The target is an ABM domain-containing protein from the Terrabacteria group.

Target sequence: MLHVRFQRVRPDKVERLRAWMTELAGRADEVRETFAQEGVHAEKAWLIHTADGVVLAYALIVDDIDAAFAAHRASTLPIDHEHAAVMQEIDGGPLDVEQIWEMLAKE

Starting nanobody, numbered sequentially along the chain, as is the target: QVQLQESGGGLVQAGGSLRLSCAASGSSVSDLDIGWYRQAPGKQRELVAVIAGRYIKYADSVKGRFTISRDNAKNTVYLQMDSLRPEDTAVYYCNAALEYKSGREYWGQGTQVTVSS

Predicted complex (target, then binder):
């Protein structure tokens, strides 16, 4: 399934987030290991620059988002603990997002 | 804003049972991923159990002895602790999250569990 979420990024932490994403790119084997634990098949992220601040958009192809969430929360992998700490550091709060359309090509 | 209140801790003999409660406000427990953590003196906080939608996971050290459950009508998550051992002695914390990997978490104040021999 396709899952997409959004959050504000603290303005003073945007570069921290960029640095972390660069670090993740150099740790691909660890990333694939946590993907396997969570049933994640692909992930892409964007920074959206607006007049009112920066928004992180996260999109992933995942078997089941609730199962992935439970696996992440229970993970003992160092990369998962590091990721959780970075996200706590950079989080600027939620957005009021409304999904207005969804269609699957096959039933 | 999600708020969490733990209760149900206390002193119990080894082999005994306790039930911890985590009462939530500001959101329905059916929308939250709830975890129980514990911290013994001088040790790091560790995951005990998590409930996320229909999925439940336990730490290996508590499997078969502890059961996490949810009561939507009371907006409360429970941790039933059976066959308690002295090494289960810790402060137990409830933790909640609304969104996958967002970094936003809410913590309760903790409840003390003491298991005597």
């Amino acid at each position: 399934m396709l899952h997409v979420r959004f959050q504000r990024v603290r303005p003073d932490k945007v570069e921290r987030l960029r640095a972390w994403m660069t670090e993740l790119a150099g740790r691909a084997d660890e990333v694939r290991e946590t993907f396997a634990q969570e049933g994640v098949h692909a992930e892409k992220a964007w920074l959206i620059h607006t007049a009112d601040g920066v928004v992180l958009a996260y999109a992933l192809i995942v078997d089941d988002i609730d199962a992935a969430f439970a696996a992440h929360r229970a993970s003992t992998l160092p990369i998962d603990h590091e990721h959780a700490a970075v996200m706590q550091e950079i989080d600027g709060g939620p957005l009021d997002v409304e999904q207005i359309w969804e269609m699957l090509a096959k039933e | 804003q999600v708020q969490l209140q733990e209760s149900g801790g206390g002193l119990v003999q080894a082999g005994g049972s306790l039930r911890l409660s985590c009462a939530a406000s500001g959101s329905s427990v059916s929308d939250l991923d709830i975890g129980w953590y514990r911290q013994a003196p001088g040790k790091q906080r560790e995951l005990v159990a998590v409930i996320a939608g229909r999925y439940i996971k336990y730490a290996d050290s508590v499997k078969g002895r502890f059961t996490i459950s949810r009561d939507n009508a009371k907006n409360t998550v429970y941790l039933q602790m059976d066959s308690l051992r002295p090494e289960d002695t810790a402060v137990y914390y409830c933790n909640a999250a609304l969104e996958y990997k967002s970094g936003r978490e809410y913590w309760g104040q903790g409840t003390q569990v003491t298991v005597s021999s």

All structures and binding outcomes here are computed predictions, not measurements.

## Mutant 1

Affinity after the nanobody replacements Gly35 to Lys, Ala97 to Pro and Glu99 to Asp is predicted to stand far below that of the parent sequence, here the starting design. Ala97 originally rests against the target's Phe69, and Gly35 grazes its Arg73. The mutant has no reliable modelled placement, but a lysine beside that arginine could bring crowding and charge repulsion.

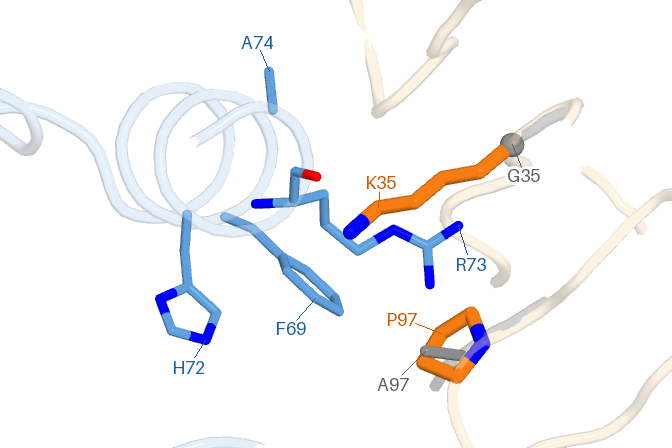
Gly35 to Lys and Ala97 to Pro, overlaid on the parent pose near Phe69 and Arg73, with old side chains gray, new ones orange and target residues blue. Here and below, any dashes link polar atoms that lie close in one sampled model; the text counts only contacts that most of the models share.

## Mutant 2

Given Tyr55 to Trp and Ala97 to Leu, the model expects diminished binding. Trp55 still lies against target Asp66 and Ala67 but lacks the tyrosine's hydrogen bond to Asp64. Leu97 reaches target Arg73, while binder Lys57 slips off Ala70 and Ala71, suggesting that added bulk disturbs the fit.

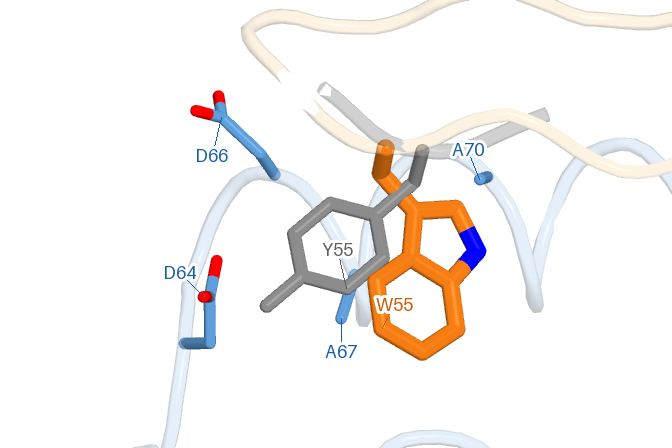
Tyr55 to Trp beside target Asp64, Asp66 and Ala67.

## Mutant 3

Modelling Tyr100 to Arg, Lys101 to Val and Gly103 to Asp suggests far poorer binding, with no dependable pose. In the parent, Tyr100 of the CDR3 loop nestles among target Leu60, Ile65, Ala68 and Phe69 and hydrogen-bonds to Glu38, which also pairs with binder Lys101. Arginine probably suits this largely nonpolar pocket poorly, though the replacements cannot be judged separately.

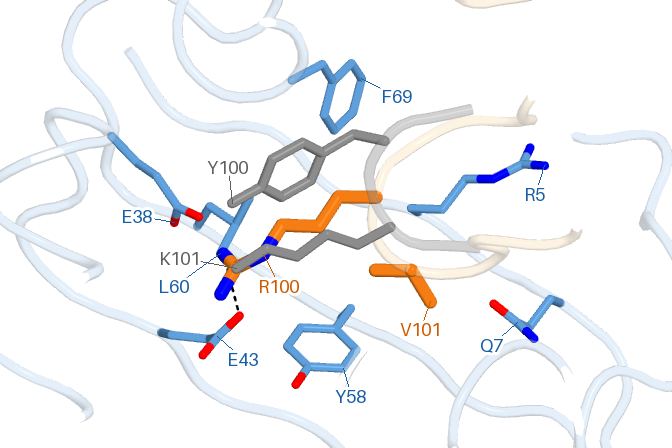
Tyr100 to Arg and Lys101 to Val near target Glu38, Leu60 and Phe69.

## Mutant 4

Predicted affinity after Lys57 to Ile and Asn95 to Asp stands about level with the parent's. Asp95 forms a salt bridge with target Arg73, to which the asparagine hydrogen-bonded. Ile57 keeps contact with target Ala70 and Ala74 but misses Ala71. The effects may cancel or may both be small, and the parent is retained.

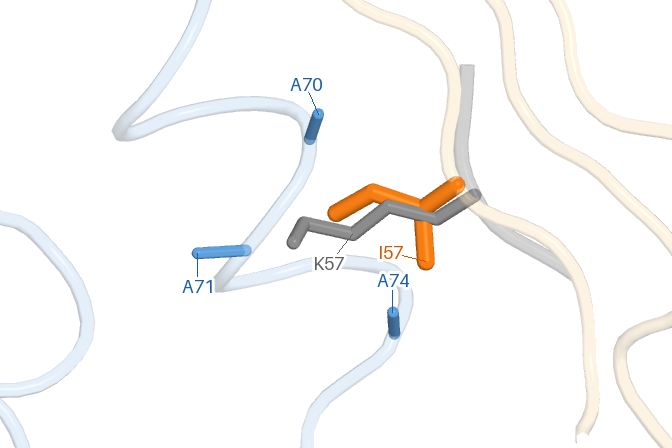
Lys57 to Ile beside target Ala70, Ala71 and Ala74.

## Mutant 5

With Asn95 to Glu and Tyr100 to Arg, the model expects greatly diminished binding and cannot settle on a complex. Both original residues hydrogen-bond to the target, at Arg73 and Glu38 respectively. Since position 95 accepted a negative charge in mutant 4, the lost aromatic ring is the likelier cause, although glutamate's extra length may matter.

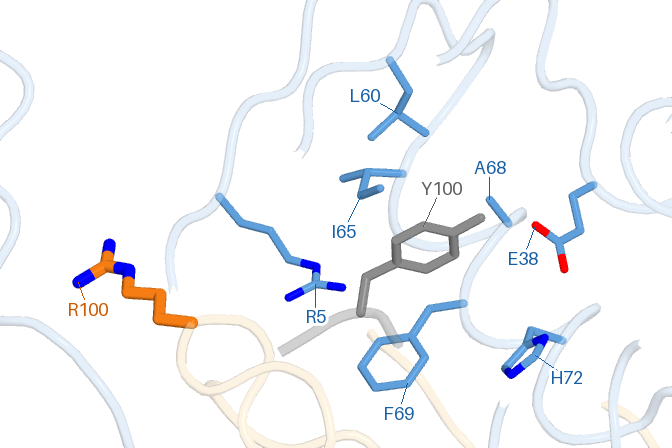
Tyr100 to Arg, overlaid on the parent pose among target Glu38, Leu60, Ile65 and Phe69.

## Mutant 6

Calculations on Val50 to Pro and Tyr100 to Val suggest much poorer binding, and the placement is uncertain. Valine is nonpolar, but it is probably too short to fill the tyrosine's pocket and cannot hydrogen-bond to target Glu38. Val50 only brushes the target, yet proline there could distort the nanobody's own strand.

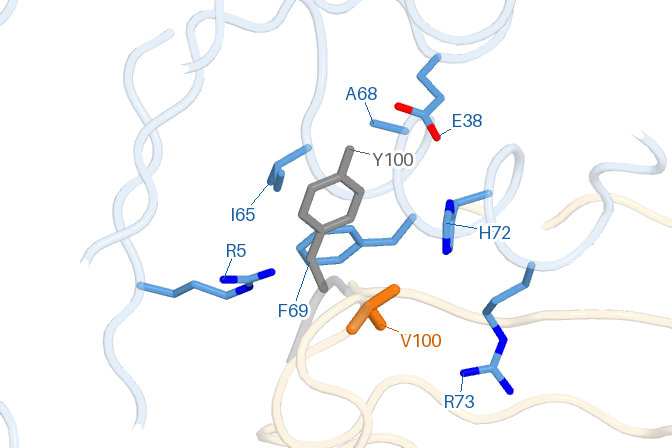
Tyr100 to Val near target Glu38, Ile65 and Phe69.

## Mutant 7

Affinity after Ile34 to Phe and Asn95 to Leu is computed to fall below the parent's. Phe34 makes no lasting target contact. Leu95 touches target Arg73 without hydrogen-bonding to it, and binder Asp33 loses its backbone hydrogen bond there too. Binder Glu105 gains a salt bridge to this arginine, apparently too little to compensate.

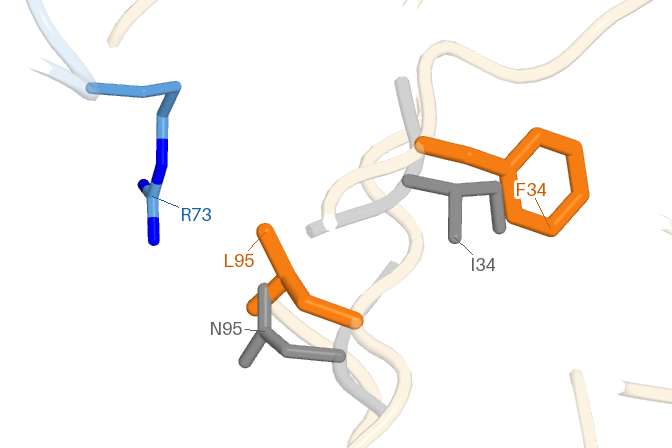
Asn95 to Leu and Ile34 to Phe with target Arg73.

## Mutant 8

Given Ile34 to Arg, Lys101 to Leu and Gly103 to Ser, expected binding is sharply diminished, and no trustworthy complex emerges. Leucine cannot reproduce the lysine's salt bridge to target Glu38. However, position 34 usually points into a nanobody's core, so a charge there could be damaging in itself.

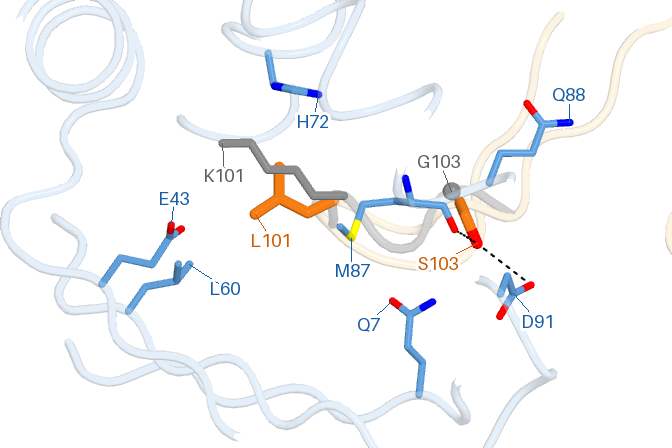
Lys101 to Leu and Gly103 to Ser near target His72, Met87 and Gln88.

## Mutant 9

Modelling Arg54 to Gly and Leu98 to Ile suggests essentially unchanged binding, so the parent stays. Gly54 gives up a salt bridge to target Asp64, and Ile98 loses a faint contact with Phe69. The salt bridge seems dispensable, as ion pairs exposed to water often are.

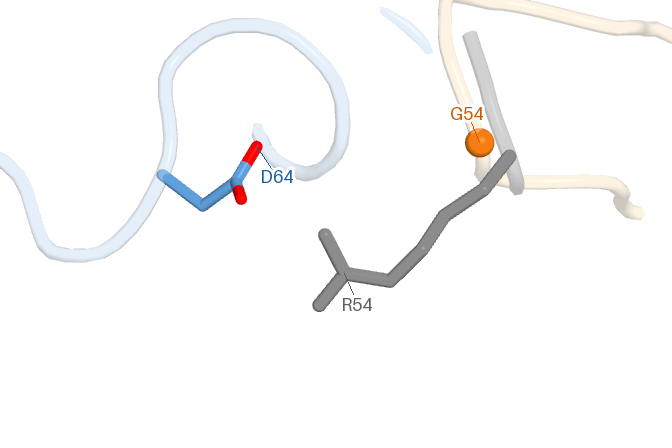
Arg54 to Gly beside target Asp64.

## Mutant 10

Predicted affinity after Asp33 to Tyr, Tyr100 to Arg and Arg104 to Lys stands far below the parent's, without a credible pose. Originally, Asp33 lies against target Phe69 and Arg104 pairs with Asp91. Tyrosine might crowd the first site, but the recurring loss of Tyr100 could be explanation enough.

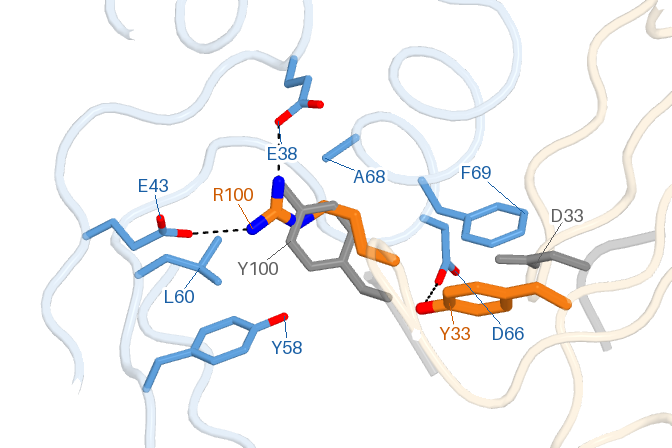
Tyr100 to Arg and Asp33 to Tyr near target Glu38, Leu60 and Phe69.

## Mutant 11

For Asp33 to Phe, Val50 to Gln and Lys101 to Asp, the model expects severely diminished binding and finds no convincing arrangement. Asp101 would put a negative charge where the lysine paired with target Glu38. Phe33 and Gln50 also add bulk near target Phe69 and Arg73, so repulsion and crowding are both plausible.

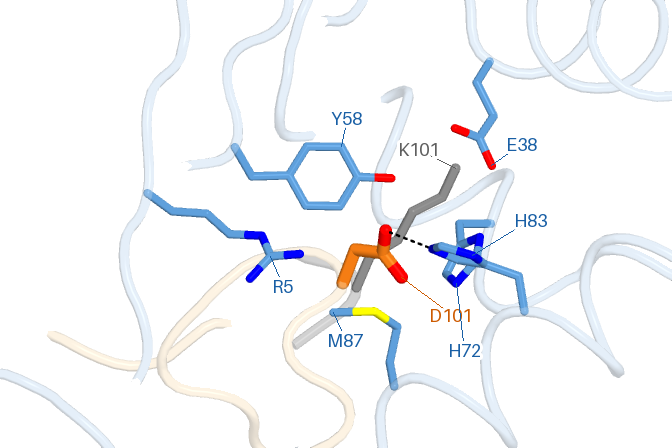
Lys101 to Asp near target Arg5, Glu38 and His72.

## Mutant 12

Calculations on Asp33 to Ala and Glu99 to Asp suggest better binding, and this mutant becomes the parent sequence. Ala33 keeps contact with target Phe69 but loses the backbone hydrogen bond to Arg73. Asp99, previously a glutamate with only faint contacts, now rests against target Arg5. Binder Ala52 reaches Phe69, while Ala97 and Glu105 engage Arg73, so the shorter side chains may permit a closer fit.

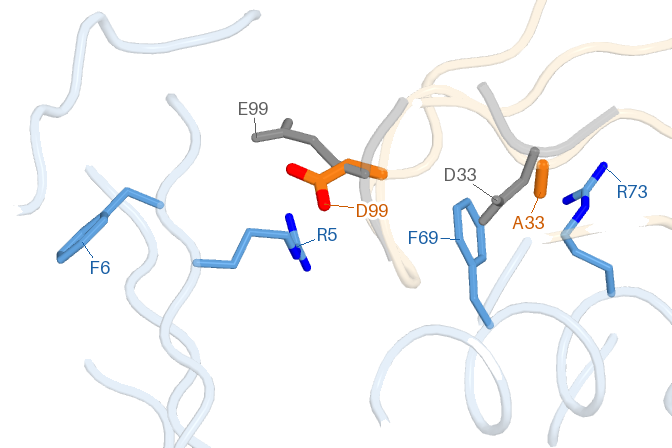
Asp33 to Ala and Glu99 to Asp with target Arg5, Phe69 and Arg73.

## Mutant 13

Affinity after Ala33 to Ser and Gly103 to Pro is predicted to stand above the parent's, and both replacements carry forward. Ser33 stays against target Phe69 and hydrogen-bonds to Arg73, with the backbone bond restored. Where glycine merely grazed the target, Pro103 fits against Gln7, Met87, Gln88 and Asp91, and may also stiffen the loop. Binder Asp99 gains a hydrogen bond to target His3, although Ser102 loses its bond to Gln7.

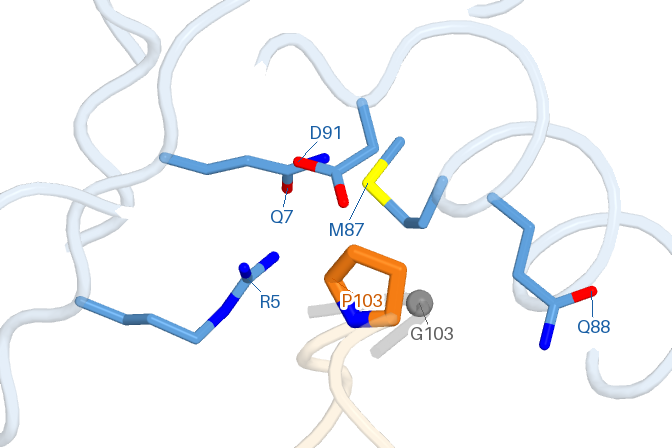
Gly103 to Pro among target Gln7, Met87, Gln88 and Asp91.

## Mutant 14

Given Asn95 to Gly and Ser102 to Pro, expected binding is greatly diminished, with no reliable pose. Glycine removes the side chain that hydrogen-bonds to target Arg73. Ser102 hardly contacts the target, but a proline directly before Pro103 may bend the loop away from target Arg5.

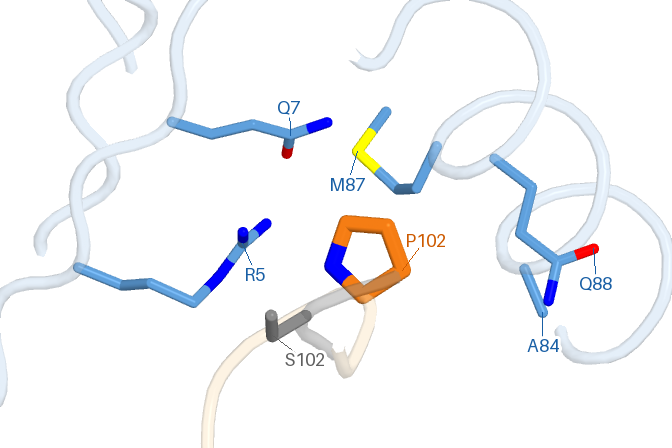
Ser102 to Pro, overlaid on the parent pose near target Arg5 and Gln7.

## Mutant 15

Modelling Leu98 to Val, Lys101 to Gly and Arg104 to His suggests better binding, making this the new parent sequence. Val98 remains peripheral. Gly101 keeps the backbone hydrogen bond to target Arg5 while giving up the lysine's salt bridge, by now with Glu43, and its contacts with His72 and His83. The lysine therefore appears inessential. His104 trades a salt bridge to target Asp91 for a hydrogen bond and lies against Asp91, Gly93 and Pro94, a snugger fit that may contribute.

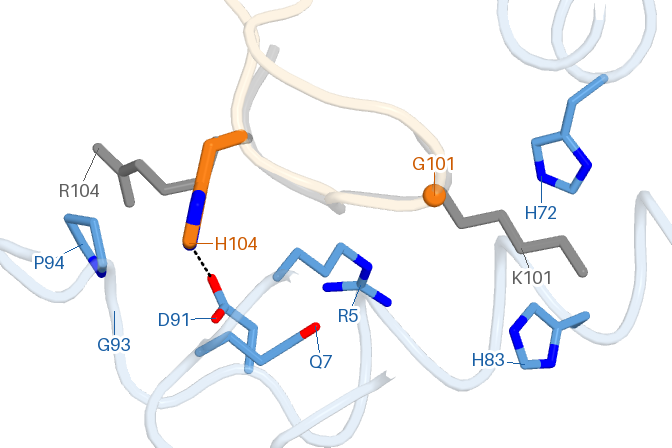
Lys101 to Gly and Arg104 to His with target Arg5, His72, Asp91 and Pro94.

## Mutant 16

Computed affinity after Ser33 to Gln and Ala97 to Asn stands far below the parent's. Both new residues touch target Phe69, but both lose contact with Arg73, and the serine's hydrogen bonds disappear. The larger side chains probably fit this spot poorly, and a regained salt bridge from binder Glu105 to Arg73 does not offset the losses.

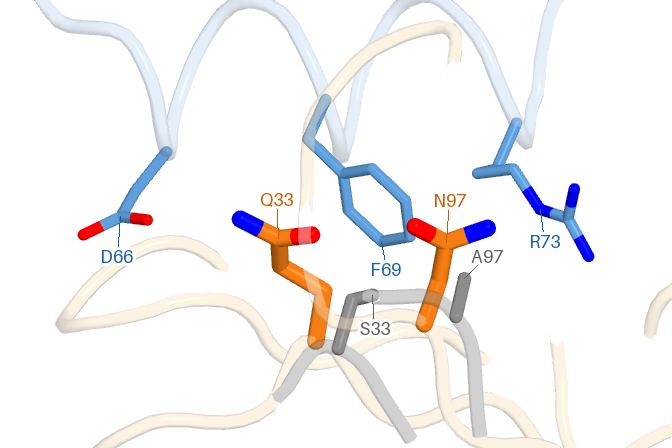
Ser33 to Gln and Ala97 to Asn near target Phe69 and Arg73.

## Mutant 17

With Arg54 to Lys, Asn95 to Arg and Gly101 to Thr, the model expects much diminished binding and gives no dependable complex. Position 54 contributes little contact. Arg95 would set a positive charge against target Arg73, and branched Thr101 might strain the backbone that bonds to target Arg5. Either could be responsible.

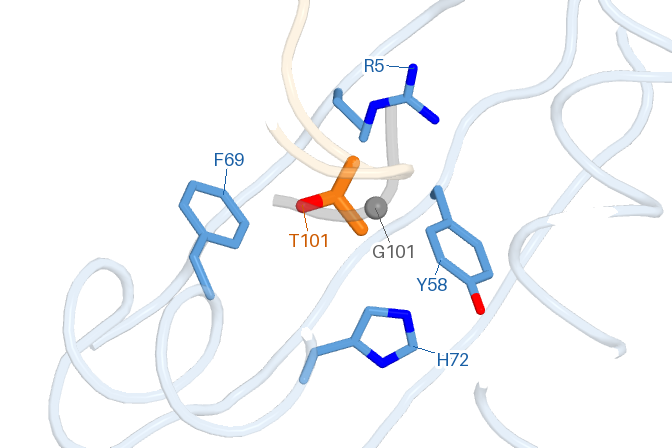
Gly101 to Thr near target Arg5, Phe69 and His72.

## What the target wants

The best design is mutant 15, predicted to bind far better than the starting nanobody, with a confidently modelled interface. It carries Ser33, Val98, Asp99, Gly101, Pro103 and His104.

Final sequence: QVQLQESGGGLVQAGGSLRLSCAASGSSVSDLSIGWYRQAPGKQRELVAVIAGRYIKYADSVKGRFTISRDNAKNTVYLQMDSLRPEDTAVYYCNAAVDYGSPHEYWGQGTQVTVSS

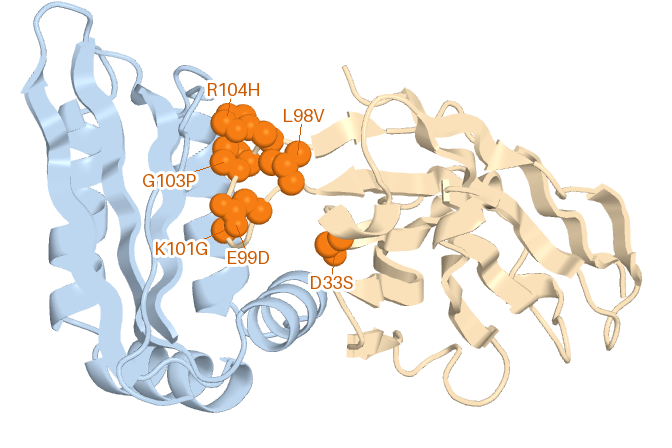
The final complex, with the target pale blue, the binder pale orange and side chains that differ from the start as orange spheres.

The predictions favor tyrosine at binder position 100, with its ring in the pocket of target Leu60, Ile65, Ala68 and Phe69 and a hydrogen bond to Glu38. The backbone at 100 and 101 should stay bonded to target Arg5. Around these, the preferred loop has Asp99 facing target His3, glycine at 101, Pro103 against Met87 and Gln88, and His104 against Asp91.

Around target Phe69 and Arg73, they favor compact binder residues: serine at 33, alanine at 97 and a short hydrogen-bond acceptor, asparagine or aspartate, at 95. Binder Tyr55 and Lys57 cover the neighboring target surface from Asp64 to Ala74, with isoleucine apparently tolerated at 57.

They argue against replacing Tyr100, adding bulk at 33 or 97, placing positive charge beside target Arg73, or putting proline at 50, 97 or 102. Extra salt bridges bring no consistent predicted benefit. Because every mutant combines replacements, each preference for a single position remains an inference.